# Reading a minibinder's interface, swap by swap

The starting design is a 65-residue minibinder that lays three β-strands against its target, a putative ATP-dependent zinc protease domain-containing protein from Pseudomonadota.

Target sequence: MPARSDRLDRPLCTPGRPVADAPAKRIVGWREWVRFPELSDVMIKAKFDTGARTSALHAWDITPFEKAGEPWIAFQLHPLQRNDAERIDCQAPLHDRREVVNSGGGRELRYVILTTLRLGDAAWPIEVTLTNRDEMGFRLLVGRTAMHGRLVVDPDRSYVHGRRRKKKKKTRAAAALSRGDGGEAR

Starting design: MERKIRIRIVELSDGEIFIRITLYKRKGDEWDIKSYAFDANNKEDLKRFIEVVEEAIKKIIESLQ

The predicted pose of the binder on its target:
């Protein structure tokens, strides 16, 4: 079969075919380490869930307040699963709020922020709903609105874009032996 | 009716620049909020940014009389 439908065979920039508005999508594993540079420089483990429309971030002490007369939201992040020792206080302008019915039949107010997601060397704005509920071992669930036009999820891979700022190019022989993966610290 | 515009520029360490606009409209004791985000290195996003800013400023001017 000719590989013209294969991305590897298509030139990125050819005469008469401008590369406007359609950069190649980035491959991601179904789970990755990411950052929110506007909130903190720590990494958070994220699940990339094509079945979810919007992104959700597990946060603690979610509290609305005003800053210079404008609505803001304060919250705390616990970046490590099963470990509450690291706690990061965050603030962001309020983007939206919604009233939802929780599993107990009560009404719950959910707050949304608009912030920058960093995945490896890529960064872009996403909407994130702050939630009090644990999302089954992940602090962050990344939904379709954050992936649209940008990402393709490979369900067979994890941590394609690494876990550390130093480029996961830890010392390869020693680090690979101690961590068991191809170039990332854990 | 009170209106505010907040423009925030985020520059990441690798030189990527993102622009955020938050439009606030006072509604009783609350704010109606509308937020936009733009990649400053994306041509279509920059076109949208210009349109959003122009429309927002026009509405602010109208509210000031």
């Amino acid at each position: 079969m000719p590989a013209r439908s294969d991305r590897l065979d298509r030139p990125l920039c050819t005469p008469g075919r401008p590369v406007a508005d359609a950069p190649a999508k980035r491959i991601v594993g179904w789970r990755e380490w990411v950052r929110f540079p506007e909130l903190s420089d720590v990494m958070i483990k994220a699940k990339f869930d094509t079945g979810a429309r919007t992104s959700a971030l597990h946060a603690w002490d979610i509290t609305p307040f005003e800053k210079a007369g404008e609505p803001w939201i304060a919250f705390q992040l616990h970046p490590l699963q099963r470990n509450d020792a690291e706690r990061i206080d965050c603030q962001a302008p309020l983007h939206d709020r919604r009233e939802v019915v929780n599993s107990g039949g009560g009404r719950e107010l959910r707050y949304v922020i608009l912030t920058t997601l960093r995945l490896g060397d890529a960064a872009w704005p996403i909407e994130v709903t702050l939630t009090n509920r644990d999302e089954m071992g992940f602090r962050l669930l990344v939904g379709r609105t954050a992936m649209h036009g940008r990402l393709v999820v490979d369900p067979d891979r994890s941590y394609v874009h690494g876990r550390r700022r130093k480029k996961k190019k830890k010392t390869r022989a020693a680090a690979a032996l101690s961590r068991g993966d191809g170039g990332e610290a854990r | 009716m009170e209106r505010k515009i907040r423009i925030r520029i985020v520059e990441l360490s690798d030189g990527e620049i993102f622009i955020r606009i938050t439009l606030y409209k006072r509604k009783g004791d609350e704010w109606d909020i509308k937020s936009y985000a733009f990649d400053a290195n994306n041509k279509e996003d920059l076109k949208r940014f210009i349109e959003v800013v122009e429309e927002a400023i026009k509405k602010i001017i109208e509210s000031l009389q």

Nonpolar side chains on these strands meet target prolines and leucines, while salt bridges reach target Glu38, Glu70, Arg97 and Arg118. All structures and binding effects here are computed, not measured, and may be mistaken. Each candidate makes swaps in the binder and is compared with the working design, the best so far.

## The first two strands

Problem: Binder Arg6 forms a salt bridge with target Glu70. Rate Arg6→Asn: helps, hurts, or neutral?

Solution: Neutral, by prediction, so the working design stands. Asn6 hydrogen-bonds to the same glutamate, suggesting that a positive charge is optional here.

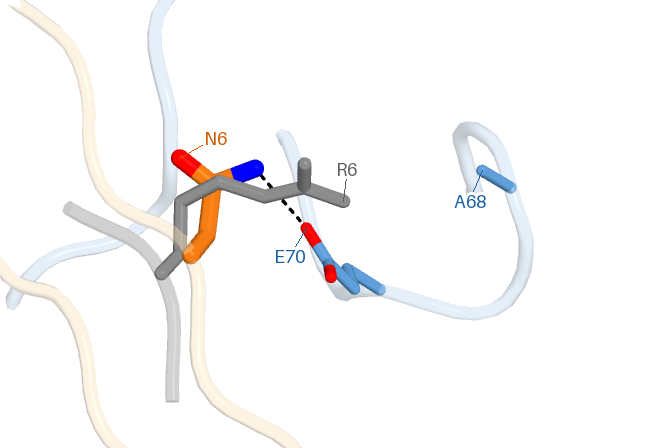
Arg6→Asn near target Ala68 and Glu70, with the old side chain gray, the new one orange and target residues blue. Throughout, dashed lines are the polar contacts of just the one model drawn; the text follows the consensus of the predictions, so the two can differ.

Problem: Binder Thr22 has no steady contact with the target. In what direction, if any, would Thr22→Tyr move binding?

Solution: Sharply upward in the prediction, and this becomes the working design. Tyr22 rests against target Pro93, which binder Arg8 now touches too. Aromatic rings pair well with proline, and this one probably covers surface that threonine cannot reach.

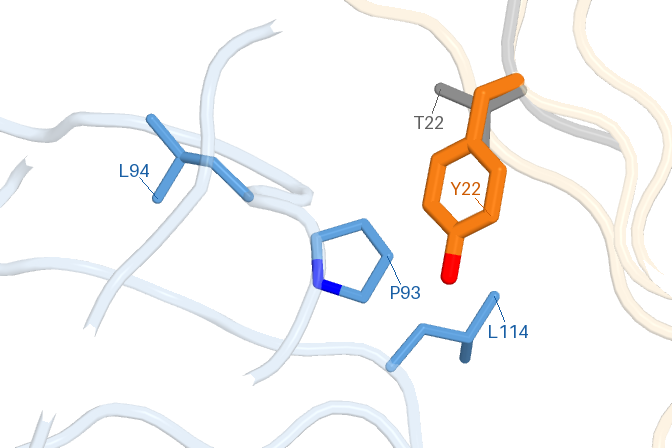
Thr22→Tyr with target Pro93, Leu94 and Leu114.

Problem: Binder Arg8 lies against target Pro93, and binder Arg26 grazes target Glu66. How would Arg8→Trp with Arg26→Gln affect recognition of the target?

Solution: Predicted recognition suffers badly, and neither swap stays. Trp8 meets target Trp72 instead of Pro93, while Gln26 has no steady partner. Removing two positive charges near an acidic surface may be costly, or tryptophan may fit poorly; this pair cannot tell us which.

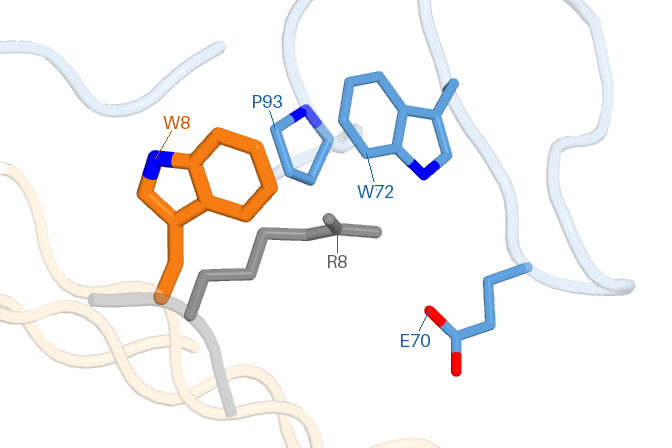
Arg8→Trp with target Glu70, Trp72 and Pro93.

Problem: Binder Arg20 forms a salt bridge with target Glu38, hydrogen-bonds to Thr116 and touches Leu114 and Thr115. Binder Tyr24 covers target Glu70 and Pro71. Would dropping the candidate with Arg20→Tyr and Tyr24→Phe mean missing a better binder?

Solution: No, it is predicted to bind about the same, and the working design stays. Tyr20 hydrogen-bonds to target Glu38 and Thr116 and adds contact with Pro125. Phe24 keeps both of the old ring's partners, hinting that the hydroxyl is dispensable, though the swaps could offset each other.

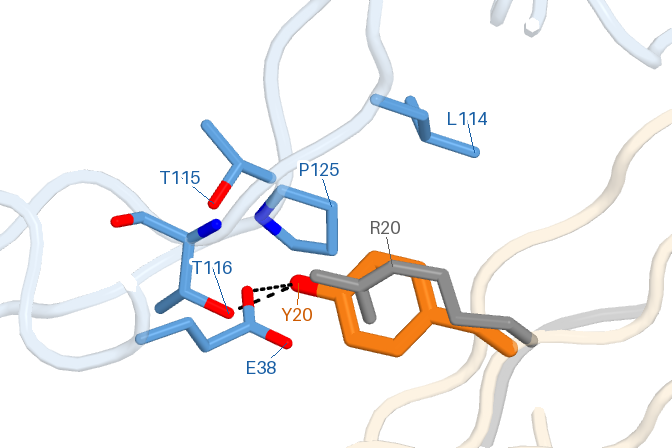
Arg20→Tyr with target Glu38, Leu114, Thr115, Thr116 and Pro125.

Problem: Binder Glu16 forms a salt bridge with target Arg118, and binder Arg20 still pairs with target Glu38. How does Glu16→Ile with Arg20→Tyr rate as a modification?

Solution: Beneficial, the prediction says, and both swaps join the working design. Ile16 brushes target Arg118, Asp121 and Ala123. Tyr20 again makes its hydrogen bonds while lying across target Leu114, Thr115 and Pro125, and binder Arg8 and Arg26 gain salt bridges to target Glu38 and Glu66. Trading charges for nonpolar surface may suit this patch, but neither swap is tested alone.

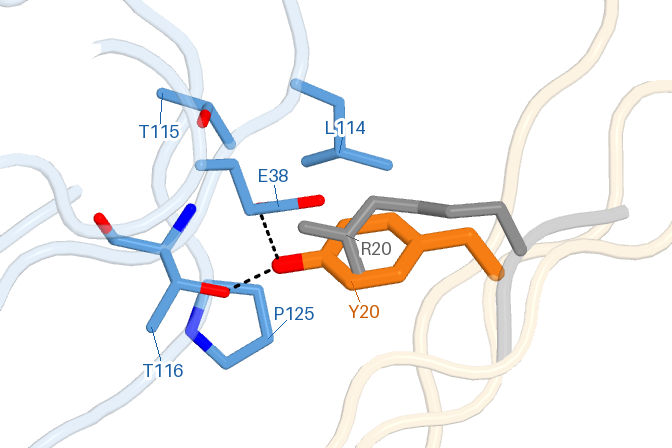
Arg20→Tyr beside target Glu38, Leu114, Thr115, Thr116 and Pro125.

## Where the second and third strands meet the target

Problem: Binder Tyr24 covers target Glu70 and Pro71, and binder Ala37 touches target Pro125. Do Tyr24→Val and Ala37→Met together help, hurt, or do nothing?

Solution: They hurt predicted binding severely and are discarded. Val24 keeps target Pro71 but loses Glu70, while Met37 reaches Leu114 as well as Pro125. The missing ring could be responsible, as could crowding by methionine.

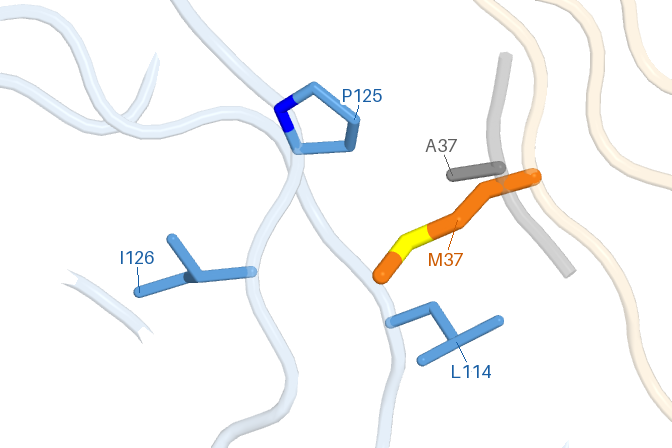
Ala37→Met with target Leu114, Pro125 and Ile126.

Problem: Binder Tyr24 still sits over target Glu70 and Pro71, and binder Glu30 forms a salt bridge with target Arg97. Which way would Tyr24→Asp with Glu30→Tyr move binding?

Solution: Steeply downward, as modelled, so the working design holds. Asp24 touches only target Pro71, and Tyr30 leans on Arg97 without a salt bridge. Replacing a ring with a negative charge near target Glu70 is a plausible cause, though the other swap may contribute.

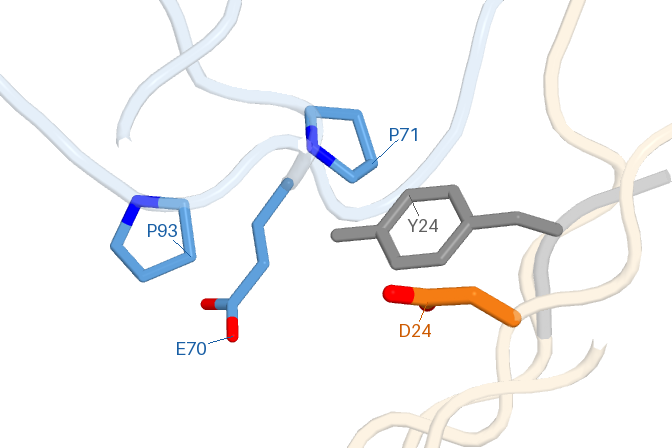
Tyr24→Asp with target Glu70, Pro71 and Pro93.

Problem: What does Glu30→Gln alone do to recognition, given that binder Glu30 pairs with target Arg97?

Solution: Predicted recognition looks essentially the same, and Glu30 stays. Gln30 only skims the arginine, so the salt bridge seems to be worth little. That points toward position 24 as the trouble in the previous candidate, without proving it.

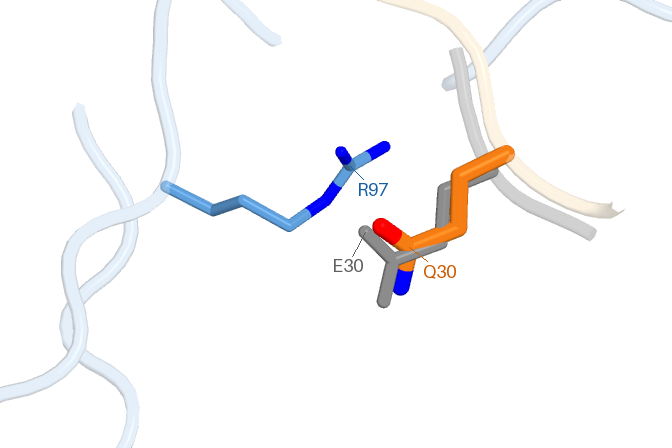
Glu30→Gln with target Arg97.

## Across the sheet

Problem: Binder Arg6 lies along target Glu70 in a salt bridge, while binder Ile17 has no steady target contact. Would skipping Arg6→Ala with Ile17→Thr mean missing a better binder?

Solution: Yes, it is predicted to bind better, and both swaps enter the working design. Ala6 hardly reaches target Glu70, and Thr17 has no steady partner either. Elsewhere, binder Ile16 settles against target Ala123, and binder Leu12 moves from target Thr116 to Arg118. The contacts don't clearly explain the gain, and neither swap can claim it alone.

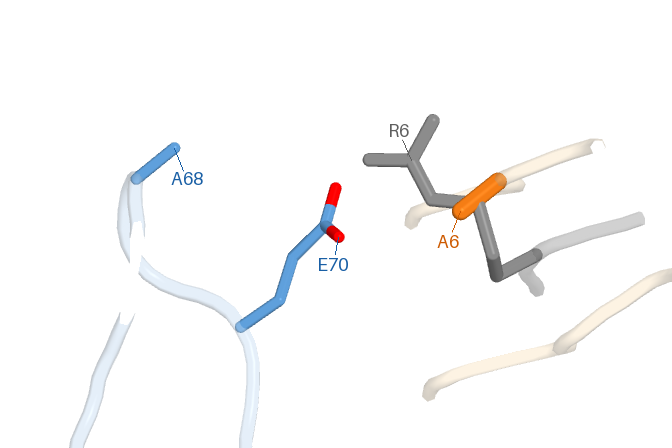
Arg6→Ala with target Ala68 and Glu70.

Problem: Binder Phe18 nestles against target Thr116, Ala123, Trp124 and Pro125, and binder Ser35 hydrogen-bonds to target His95. How would you rate Phe18→Arg with Ser35→Ala?

Solution: Harmful, according to the prediction, so both are left behind. The binder shifts on the target, Arg18 makes just a hydrogen bond to target Thr116, and Ala35 touches His95 without one. A charged, flexible chain is probably a poor substitute for a ring on this largely nonpolar patch, though the swaps are not separated.

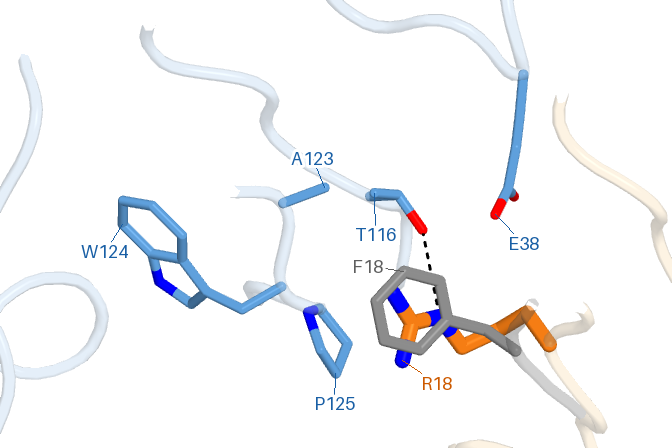
Phe18→Arg with target Glu38, Thr116, Ala123, Trp124 and Pro125.

## The third strand

Problem: Binder Ala37 rests its methyl group on target Pro125. Is Ala37→Gly helpful, harmful, or neutral?

Solution: Neutral in the model, and Ala37 remains. Gly37 makes only glancing contact with target Leu114 and Pro125, so the methyl group apparently contributes little.

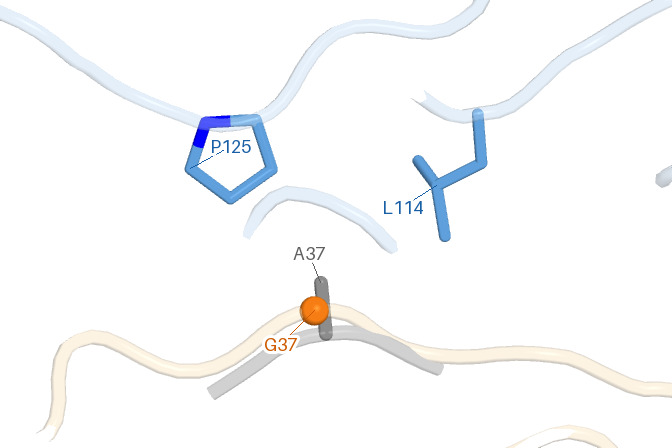
Ala37→Gly with target Leu114 and Pro125.

Problem: Binder Glu30 retains its salt bridge to target Arg97. Where, if anywhere, would Glu30→His move binding?

Solution: Predicted binding stays put, as does the working design. His30 lies against the arginine with no salt bridge. As with glutamine, the position seems to manage without a negative charge.

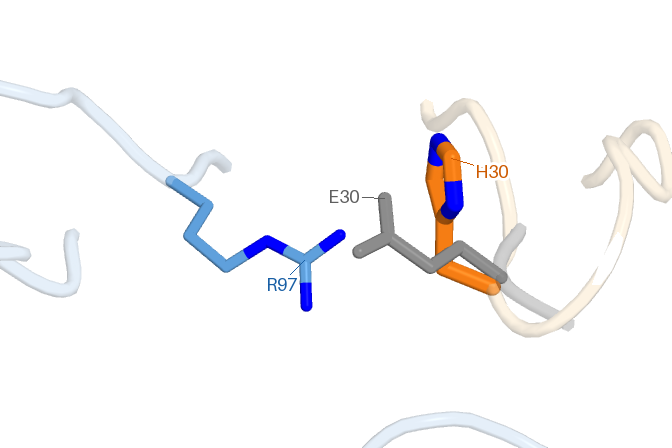
Glu30→His with target Arg97.

Problem: Binder Ser35 touches target His95 and hydrogen-bonds to it. How would Ser35→Gly affect recognition?

Solution: Recognition is expected to be much the same, and Ser35 is kept. Gly35 just brushes target His95 and Leu114. The hydrogen bond looks expendable, which makes Phe18→Arg the likelier cause of the earlier decline alongside Ser35→Ala.

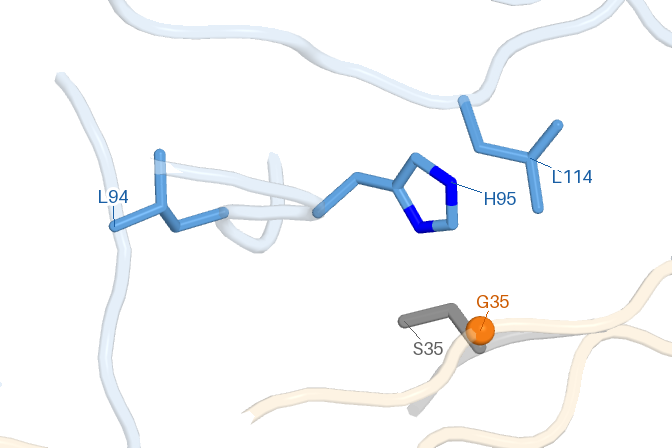
Ser35→Gly with target Leu94, His95 and Leu114.

## The loop, second strand and helix

Problem: Binder Asp14, in a loop, forms a salt bridge with target Arg118. Binder Tyr20 hydrogen-bonds to target Glu38 and Thr116 and covers Leu114, Thr115 and Pro125. Would we miss a better binder by dropping Asp14→Glu with Tyr20→Asn?

Solution: No, predicted binding declines, so the candidate goes. Glu14 preserves the salt bridge, but Asn20 retains only faint contact with target Glu38. Asparagine is probably too short to span a site that both arginine and tyrosine reach, although the loop swap could also matter.

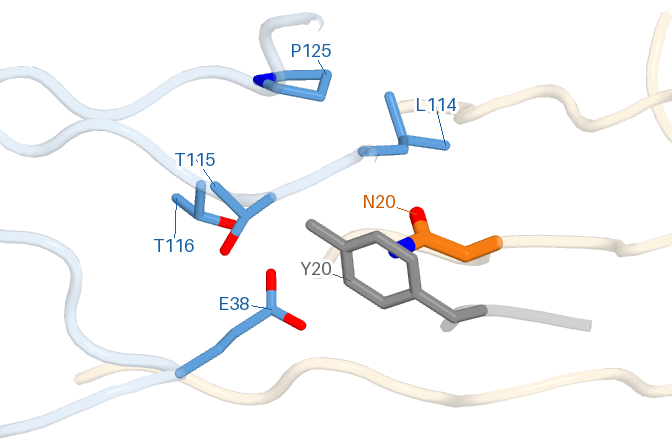
Tyr20→Asn with target Glu38, Leu114, Thr115, Thr116 and Pro125.

Problem: Binder Arg48 and Ile57 sit in the helix, with no steady target contacts. How do Arg48→Lys and Ile57→Val rate together?

Solution: Most likely neutral for predicted binding, and neither is adopted. The new residues make no steady contact either, as one might expect of conservative swaps outside the interface.

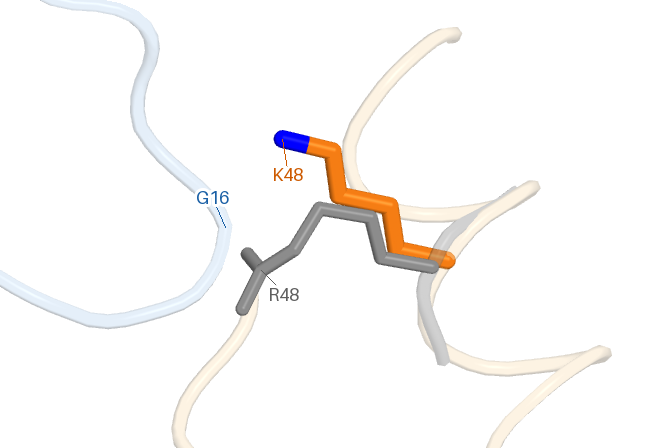
Arg48→Lys with target Gly16.

## What this target wants

The best design carries Arg6→Ala, Glu16→Ile, Ile17→Thr, Arg20→Tyr and Thr22→Tyr. It is predicted to bind far better than the start, with a confidently modelled interface.

Final design: MERKIAIRIVELSDGITFIYIYLYKRKGDEWDIKSYAFDANNKEDLKRFIEVVEEAIKKIIESLQ

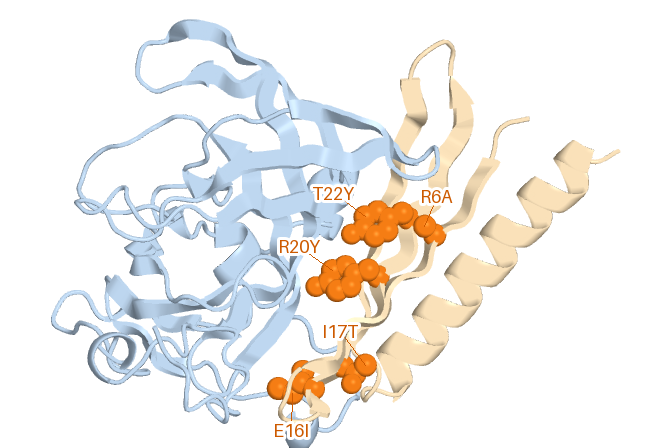
The final complex, with the target pale blue, the binder pale orange and side chains that differ from the start as orange spheres.

The predictions favor a row of aromatic rings along the binder's second strand. Tyr22 against target Pro93 has the clearest support, as the only gain from a single swap. Paired swaps suggest keeping Phe18 on the target's Ala123–Pro125 patch, a long hydrogen-bonding side chain such as Tyr20 reaching target Glu38 and Thr116, and tyrosine or phenylalanine at binder position 24 over target Glu70 and Pro71.

Around that row, they favor binder Ile16 with Tyr20, and Ala6 with Thr17. Binder Arg8 and Arg26 are worth keeping, since replacing both is predicted to be very costly. Binder Trp31 and Ile33 also touch target Pro71, but go untested. The binder's salt bridges from positions 6 and 30 and its hydrogen bond from 35 look optional, and position 37 tolerates alanine or glycine.

The binder swaps to avoid, on evidence from pairs, are those that put a charge on the nonpolar patch at 18, shorten the side chain at 20, remove the ring at 24, or possibly add bulk at 37.